# Nanobody variants against a Crocinitomix FeoA family protein

The target is a FeoA family protein from Crocinitomix.

Target sequence: MEIKLSDFKKGMKGKIIDVLENPVSTKLAEFGILPGVAFSILNRAPFKGPIFIQIDNNRIALRFKEAAFIVVE

Starting nanobody, numbered sequentially like the target: QVQLQESGGGLVQPGGSLRLSCAASGFTVSSYVMGWFRQAPGKEREFVAASFWSYGFTNYADSVKGRFTISTDNAKNTVYLQMNSLNSGDTAVYYCAAAPDGLVRLRPNSSDLYWGQGTQVTVSS

This is the structural model for those sequences.
Amino acid sequence: MEIKLSDFKKGMKGKIIDVLENPVSTKLAEFGILPGVAFSILNRAPFKGPIFIQIDNNRIALRFKEAAFIVVE
Amino acid sequence: QVQLQESGGGLVQPGGSLRLSCAASGFTVSSYVMGWFRQAPGKEREFVAASFWSYGFTNYADSVKGRFTISTDNAKNTVYLQMNSLNSGDTAVYYCAAAPDGLVRLRPNSSDLYWGQGTQVTVSS
């Protein structure tokens, strides 16, 4: 069972393992969401709302569904 | 059409306070990601604060945490940045920025954000 970015809670840090096939993969890659990259959860909304993350100097808002394509540890 | 107009900048002594305003038109601020950025002389524009009003959370740059507060007045469709304990490192042009909900990168000079014209804050003794 894979852990997804959408499963992480506010304040948690992790590393991206893989990005599953998805309709916004080019944009995710452009934002620096790639295997091997470290991230932290800055905040997230309840009820499967958006997730706000940081990768290096980038602050990125993701919809829950977009975060669910991102395998993490 | 989306427009953002900042105001409230000025000259202030170290340790002082200012409140910046960003009046928005063409959208409802509570439905957008709202942010503040700043650009000091000779430096690149940098992130200051952001709010996801629809979801009730905020984020601040480490350099301003505990001193600056982002807030809103929905009746006036206006976003504020309360700046306390100001020091010379806070001297900059402050820009309001806005993005629609969705997949977005809050980055300086992004063409994916709507930008205001800026308001000058000068902290000097």
């Amino acid at each position: 069972m894979e852990i997804k970015l959408s499963d992480f809670k506010k304040g948690m840090k992790g590393k991206i393992i893989d990005v599953l096939e998805n309709p916004v993969s080019t944009k995710l890659a452009e934002f620096g969401i790639l295997p091997g990259v470290a991230f932290s959860i800055l905040n997230r909304a309840p009820f499967k709302g958006p997730i706000f993350i940081q990768i290096d100097n980038n602050r990125i808002a993701l919809r829950f569904k977009e975060a669910a394509f991102i395998v993490v540890e | 059409q989306v427009q953002l107009q900042e105001s409230g900048g000025g000259l202030v002594q170290p340790g002082g306070s200012l409140r910046l305003s960003c009046a928005a038109s063409g959208f409802t601020v509570s439905s957008y990601v709202m942010g503040w950025f700043r650009q000091a002389p000779g430096k690149e524009r940098e992130f200051v604060a952001a709010s996801f009003w629809s979801y009730g959370f905020t984020n601040y740059a480490d350099s301003v945490k505990g001193r600056f507060t982002i807030s809103t007045d929905n009746a006036k469709n206006t976003v504020y940045l309360q700046m306390n304990s100001l020091n010379s490192g806070d001297t900059a042009v402050y820009y309001c920025a806005a993005a629609p909900d969705g997949l977005v990168r809050l980055r300086p000079n992004s063409s994916d954000l709507y930008w205001g014209q800026g308001t000058q804050v000068t902290v000097s003794s």

Every structure and every effect on binding reported here comes from computation, not experiment.

## The CDR2 aromatics and the CDR3 backbone

The first candidate changes binder phenylalanine 57 to leucine and valine 104 to phenylalanine. Phe57, in CDR2, lies against target Asn43, Arg44, Ala45 and Phe52, while Val104, in CDR3, forms a backbone hydrogen bond with target Ala61. The pair produces weaker predicted binding. No reliable complex emerges, leaving the cause open.

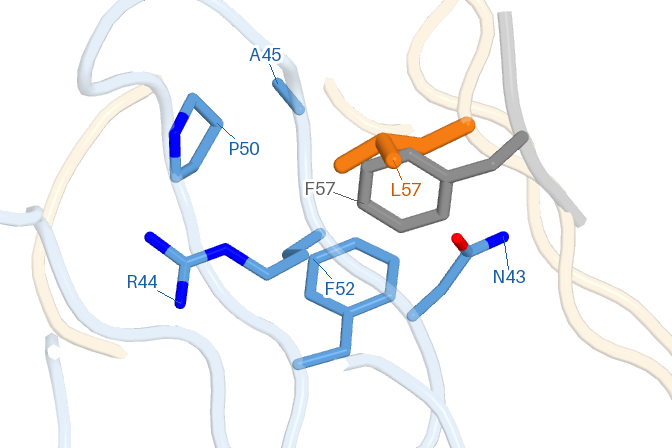
Binder phenylalanine 57 to leucine near target Asn43, Arg44 and Ala45, with the old side chain gray, the new one orange and target residues blue. These views use one predicted model apiece and draw its polar contacts as dashes; only those that persist from model to model count as bonds in the text.

Next come tyrosine 55 to phenylalanine and leucine 103 to lysine. Tyr55 rests on target Ala45 and Pro50, and Leu103 sits among target Val24, Lys27, Leu28, Phe31, Leu62 and Glu66. Introduced into the starting design, these changes produce a large predicted loss in binding. The placement is uncertain, but a charge may be poorly suited to Leu103's largely hydrophobic surroundings.

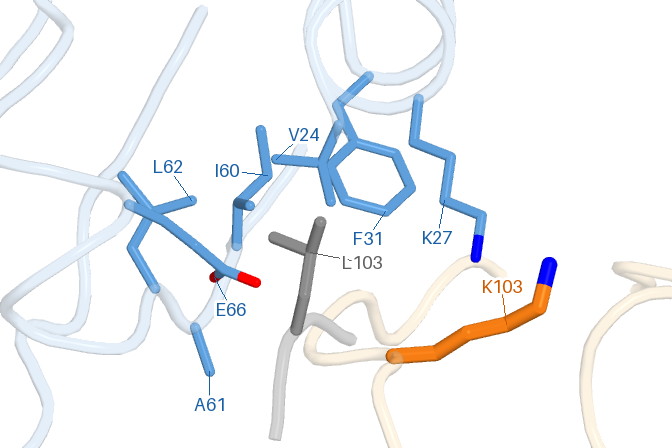
Binder leucine 103 to lysine near target Val24, Phe31 and Leu62.

The third candidate combines valine 104 to threonine, arginine 105 to asparagine and aspartate 112 to threonine. Val104 pairs with target Ala61, Arg105 contacts target Phe31 and Asn58 and hydrogen-bonds to the Glu30 backbone, and Asp112 has no stable contact. After these changes, the binder is predicted to hold the target more tightly, and all three enter the current lead. Thr104 keeps the backbone bond and also packs against Ala61. Asn105 trades the Glu30 bond for bonds to target Asn58 and the Arg59 backbone, while Thr112 stays clear. A short amide may suit this strand, although no change is tested alone.

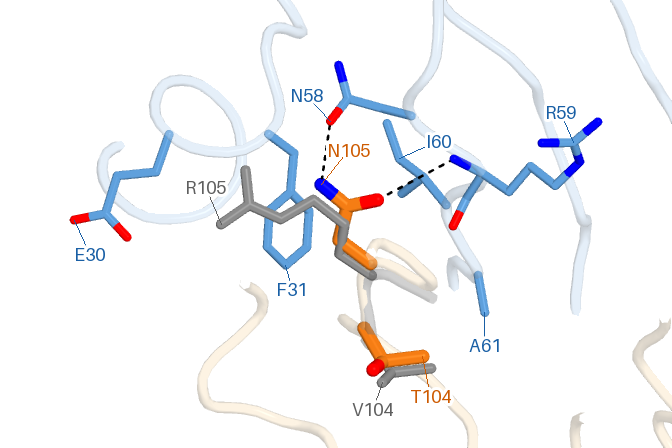
Binder arginine 105 to asparagine and valine 104 to threonine near target Phe31, Asn58 and Ala61.

Phenylalanine 57 to serine and threonine 104 to asparagine alter the residues lying against target Asn43 to Ala45 and target Ala61, respectively. The predicted result is weaker binding than the current lead's. Ser57 reaches only Asn43, Asn104 keeps the backbone bond without the packing, and binder Leu103 loses target Glu66. Less buried surface is a plausible cause.

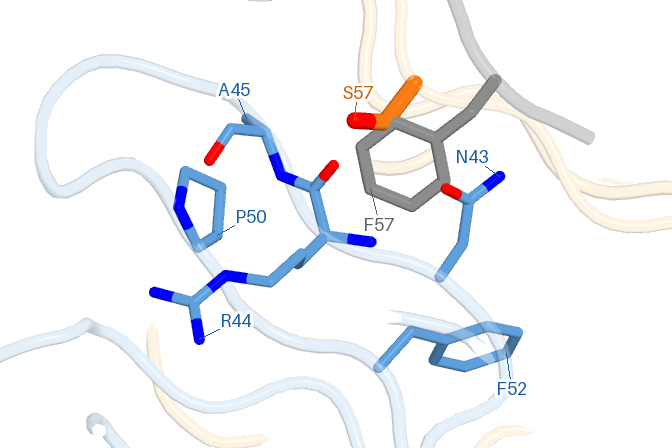
Binder phenylalanine 57 to serine near target Asn43, Arg44 and Ala45.

The same two sites take phenylalanine 57 to tryptophan and threonine 104 to lysine, together with leucine 106 to tyrosine. Leu106 touches target Phe52 and forms a backbone bond with target Arg59. In the current lead, these changes produce a large computed loss in binding. No dependable structure results, though three larger side chains could crowd the interface.

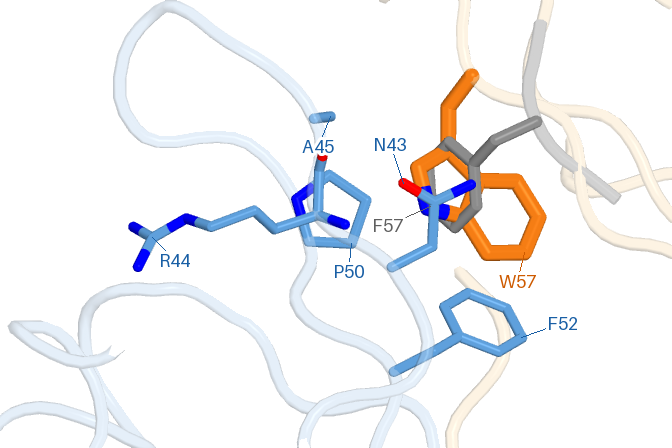
Binder phenylalanine 57 to tryptophan near target Asn43, Ala45 and Pro50.

## Around target Phe52 and the helical patch

The next candidate carries phenylalanine 52 to glutamate, asparagine 59 to lysine and leucine 103 to phenylalanine. Binder Phe52 contacts target Phe52 and Ala61, Asn59 touches target Phe52 and hydrogen-bonds to target Arg59, and Leu103 meets target Val24, Lys27, Ala61 and Glu66. The binder is now expected to hold on far more loosely than the current lead. The complex is unresolved, but two charges beside the target's aromatic ring are probably costly.

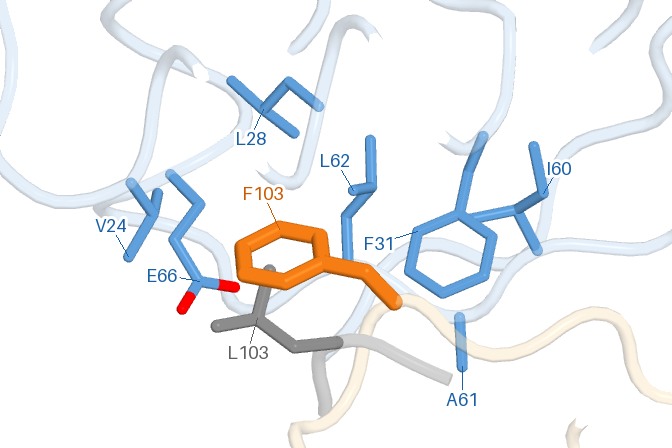
Binder leucine 103 to phenylalanine near target Val24, Leu28 and Phe31.

Asparagine 59 to phenylalanine, leucine 106 to phenylalanine and arginine 107 to tyrosine follow. Asn59 and Leu106 both engage target Phe52 and Arg59, and Arg107 hydrogen-bonds to target Asn58. Together they produce much weaker predicted binding, with no trustworthy placement. Replacing two hydrogen-bonding side chains with rings may contribute.

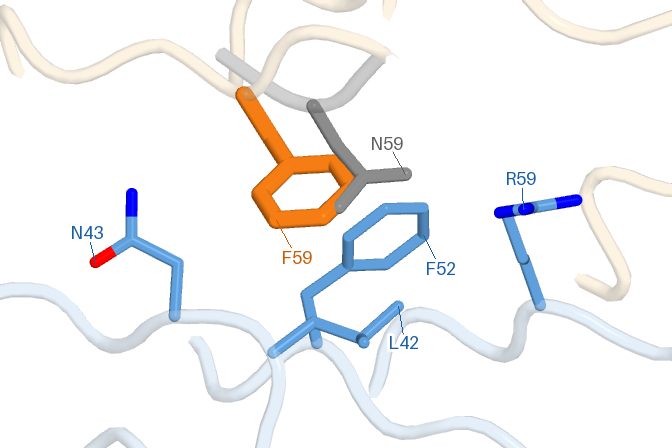
Binder asparagine 59 to phenylalanine near target Phe52 and Arg59.

Tyrosine 55 to serine removes the ring on target Ala45 and Pro50, while leucine 103 to phenylalanine adds one beside target Val24 and Lys27. Introduced into the current lead, they produce a predicted loss in binding. Phe103 also reaches target Leu28, Phe31 and Leu62, and binder Trp53 gains target Leu62 and Arg63, but Ser55 only grazes Pro50. The added packing may not repay the missing tyrosine.

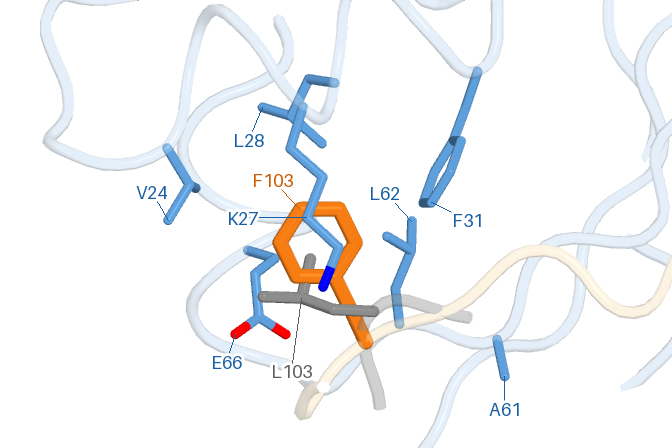
Binder leucine 103 to phenylalanine near target Lys27, Leu28 and Phe31.

Leucine 103 to tryptophan and threonine 104 to phenylalanine alter neighbors that both form backbone bonds with target Ala61. Afterward, the modelled hold is far looser than the current lead's. No credible complex forms, possibly because adjacent bulky rings obstruct the backbone pairing.

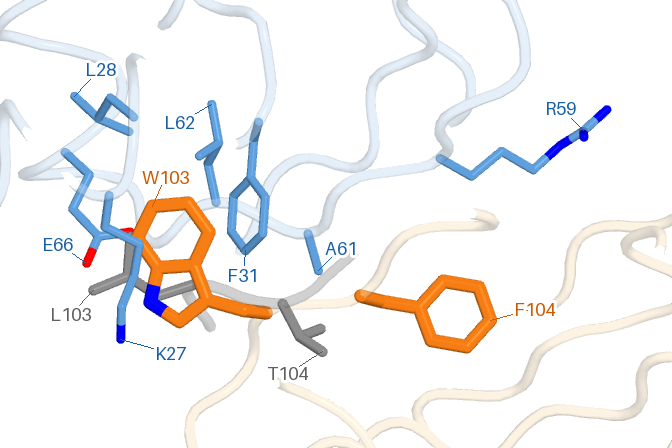
Binder leucine 103 to tryptophan and threonine 104 to phenylalanine near target Phe31 and Ala61.

## CDR1 and the interface periphery

Valine 29 to serine and valine 33 to isoleucine affect CDR1 residues with no persistent target contact. They produce tighter predicted binding, and both join the current lead. Ser29 remains off the target and Ile33 only brushes target Ala61. Elsewhere, binder Asn105 gains target Ile60 and Thr112 gains target Lys27, suggesting an indirect effect on how CDR3 settles.

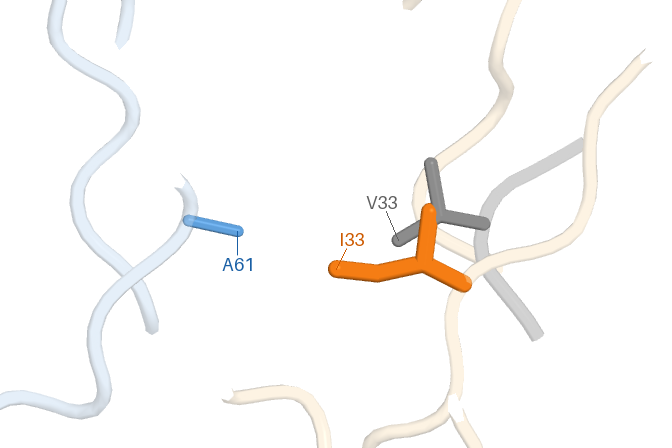
Binder valine 33 to isoleucine near target Ala61.

Phenylalanine 57 to leucine returns with threonine 104 to tryptophan and asparagine 105 to arginine. Phe57 covers target Asn43 to Ala45, Thr104 pairs with target Ala61, and Asn105 contacts target Phe31 and Ile60 and hydrogen-bonds to Asn58. In the current lead, the set produces a large predicted loss. Without a reliable structure, the cause is unclear, though the starting design accommodates Arg105.

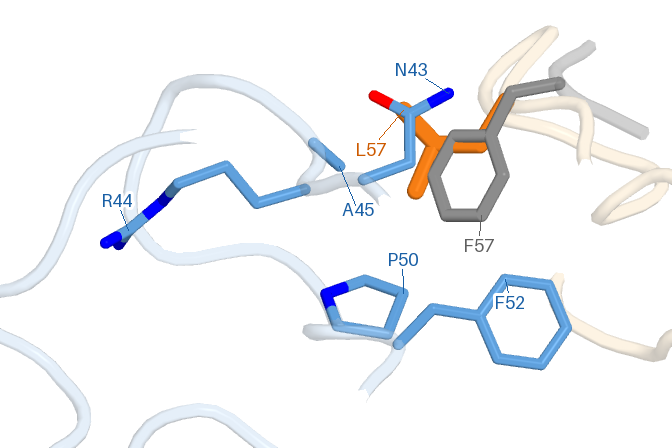
Binder phenylalanine 57 to leucine near target Asn43, Arg44 and Ala45.

Another candidate makes asparagine 59 to methionine, aspartate 101 to tryptophan and threonine 112 to proline. Asn59 bonds to target Arg59, Asp101 skims target Arg63, and Thr112 rests on target Lys27 and Phe31. The binder is then predicted to hold on far more loosely. Met59 packs against target Leu42 and Phe52, and Trp101 against target Pro50 and Arg63. However, the Arg59 side-chain bond disappears and Pro112 leaves the target, losses that may outweigh the new packing.

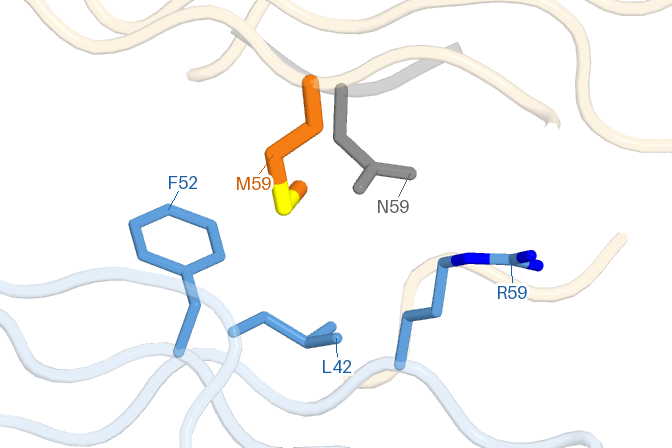
Binder asparagine 59 to methionine near target Leu42, Phe52 and Arg59.

## The target's strands and Arg63

Phenylalanine 52 to lysine and leucine 106 to methionine alter two binder residues that lean on target Phe52. The former also touches target Pro50 and Ala61, the latter target Arg59. What they produce is much weaker predicted binding and no convincing placement. As with glutamate, a charge at binder position 52 probably suits this nonpolar surface badly.

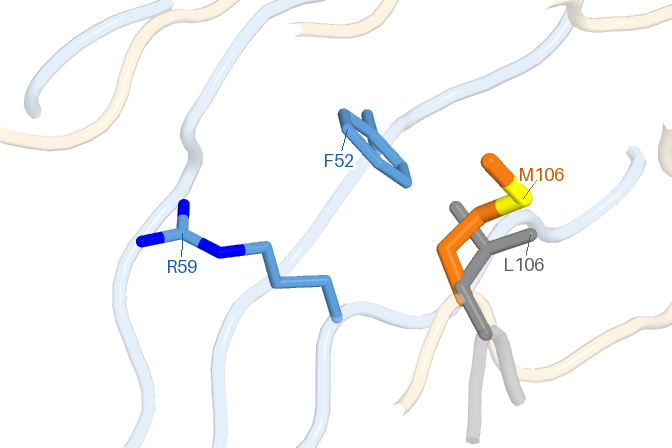
Binder leucine 106 to methionine near target Phe52 and Arg59.

Asparagine 59 to serine accompanies glycine 102 to aspartate and leucine 103 to valine. Asn59 bonds to target Arg59, Gly102 lightly touches target Ala61 to Arg63, and Leu103 contacts target Val24, Lys27, Phe31, Leu62 and Glu66. Introduced into the current lead, they produce a computed loss in binding. Asp102 forms a salt bridge with Arg63, but Ser59 lacks the Arg59 bond and Val103 no longer reaches Val24, Phe31 or Leu62. The ion pair apparently cannot compensate.

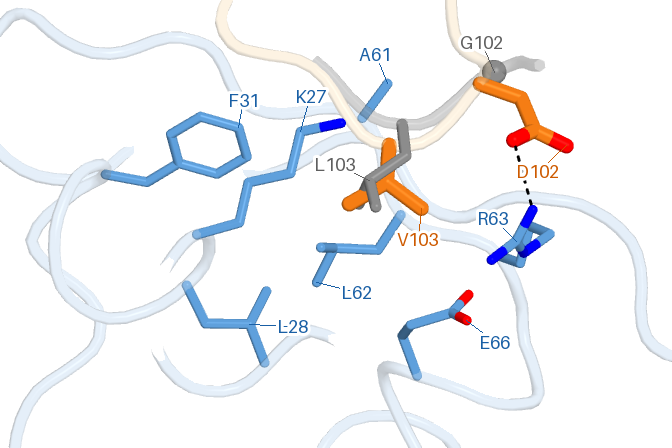
Binder leucine 103 to valine and glycine 102 to aspartate near target Phe31, Leu62 and Arg63.

Phenylalanine 57 to aspartate and leucine 103 to isoleucine alter the contacts with target Asn43 to Ala45 and with the patch around target Phe31. The expected hold is then far looser than the current lead's. Ile103 retains most contacts, exchanging target Val24 for Leu28, whereas Asp57 offers only a backbone bond to Asn43. The lost ring is the likelier cause.

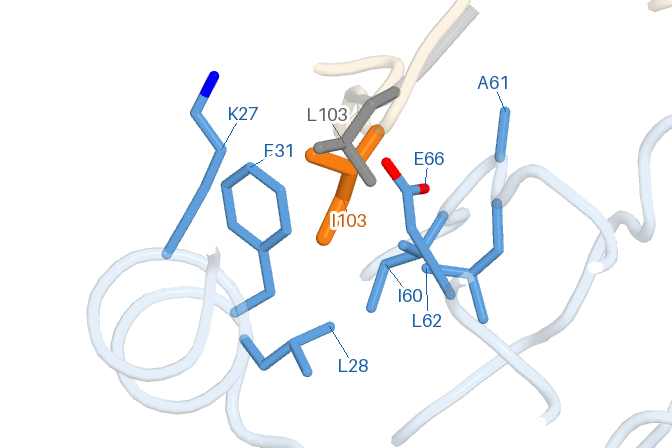
Binder leucine 103 to isoleucine near target Leu28, Phe31 and Leu62.

Phenylalanine 57 to leucine is next paired with leucine 106 to tyrosine and threonine 112 to phenylalanine. The old residues touch target Asn43 to Ala45, Phe52 and Arg59, and Lys27 and Phe31, respectively. The combination produces far weaker predicted binding, with no dependable structure to explain it.

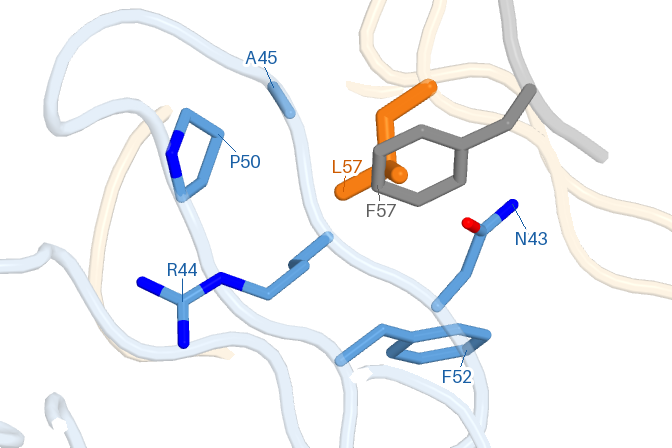
Binder phenylalanine 57 to leucine near target Asn43, Arg44 and Ala45.

Glycine 102 to glutamate and asparagine 105 to histidine alter residues beside target Ala61 to Arg63 and target Phe31, Asn58 and Ile60, respectively. In the current lead, they produce a predicted loss in binding. His105 preserves its predecessor's contacts, Glu102 reaches target Pro50 and the Leu62 backbone, and binder Asp101 gains a salt bridge with Arg63. Yet binder Arg107 loses Asn58 and Thr112 loses target Lys27, which suggests an unfavorable shift in CDR3.

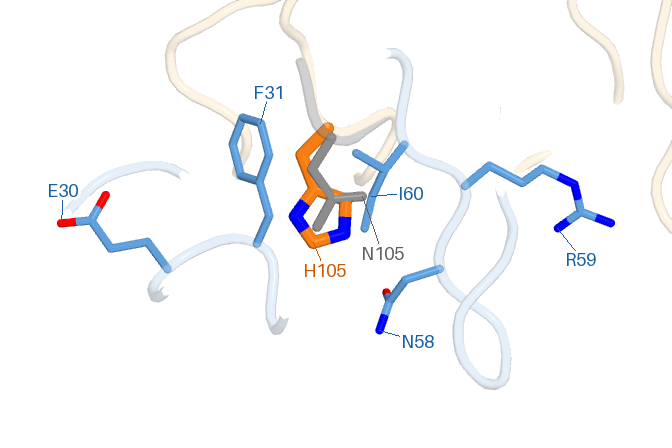
Binder asparagine 105 to histidine near target Phe31, Asn58 and Ile60.

Asparagine 59 to isoleucine, threonine 104 to serine and leucine 106 to phenylalanine affect three residues hydrogen-bonded to target Arg59 or Ala61. After these changes, the binder is predicted to hold on far more loosely. Ser104 and Phe106 keep their backbone bonds, while Ile59 packs against target Leu42, Asn43 and Phe52 without bonding to Arg59. That missing bond may matter, as may the contacts lost between binder Asn105 and target Ile60, and between Thr112 and target Lys27.

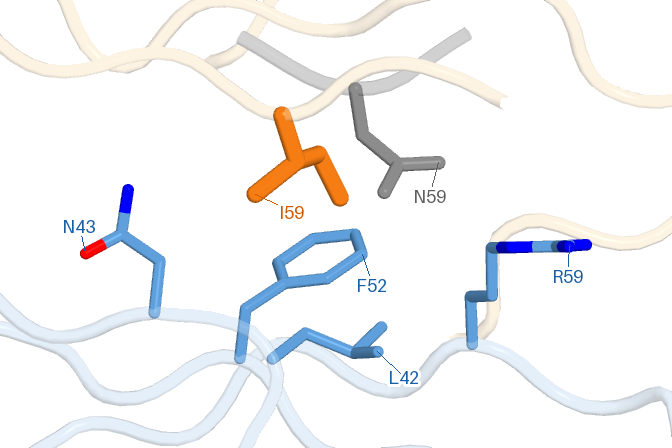
Binder asparagine 59 to isoleucine near target Leu42, Phe52 and Arg59.

## The interface as a whole

The best design carries Ser29, Ile33, Thr104, Asn105 and Thr112. Its predicted binding is far stronger than the starting design's, with moderate confidence in the modelled interface.

Final sequence: QVQLQESGGGLVQPGGSLRLSCAASGFTSSSYIMGWFRQAPGKEREFVAASFWSYGFTNYADSVKGRFTISTDNAKNTVYLQMNSLNSGDTAVYYCAAAPDGLTNLRPNSSTLYWGQGTQVTVSS

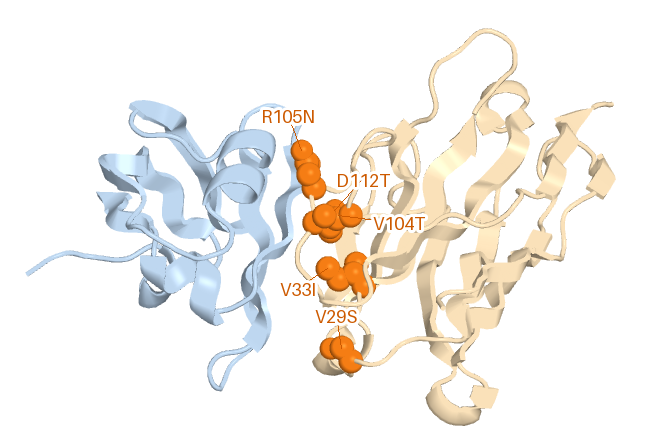
The final complex, with the target pale blue, the binder pale orange and side chains that differ from the start as orange spheres.

Because changes always come in groups, preferences at single positions are inferences. The predictions favor aromatic binder residues at 52, 55 and 57, covering target Phe52, Pro50 and Asn43 to Ala45, with binder Asn59 hydrogen-bonded to target Arg59. In CDR3, they favor Leu103 in the hydrophobic patch around target Phe31, and compact Thr104 and aliphatic Leu106 pairing with the backbone of target Ala61 and Arg59. Binder Asn105 and Arg107 supply hydrogen bonds to target Asn58, and Thr112 rests against the target helix.

The predictions disfavor charges at binder positions 52, 57 and 103, bulky residues at 104, rings at 106, and replacements for Gly102 or Asn59. Extra packing or a salt bridge to target Arg63 does not appear worth the loss of these existing contacts.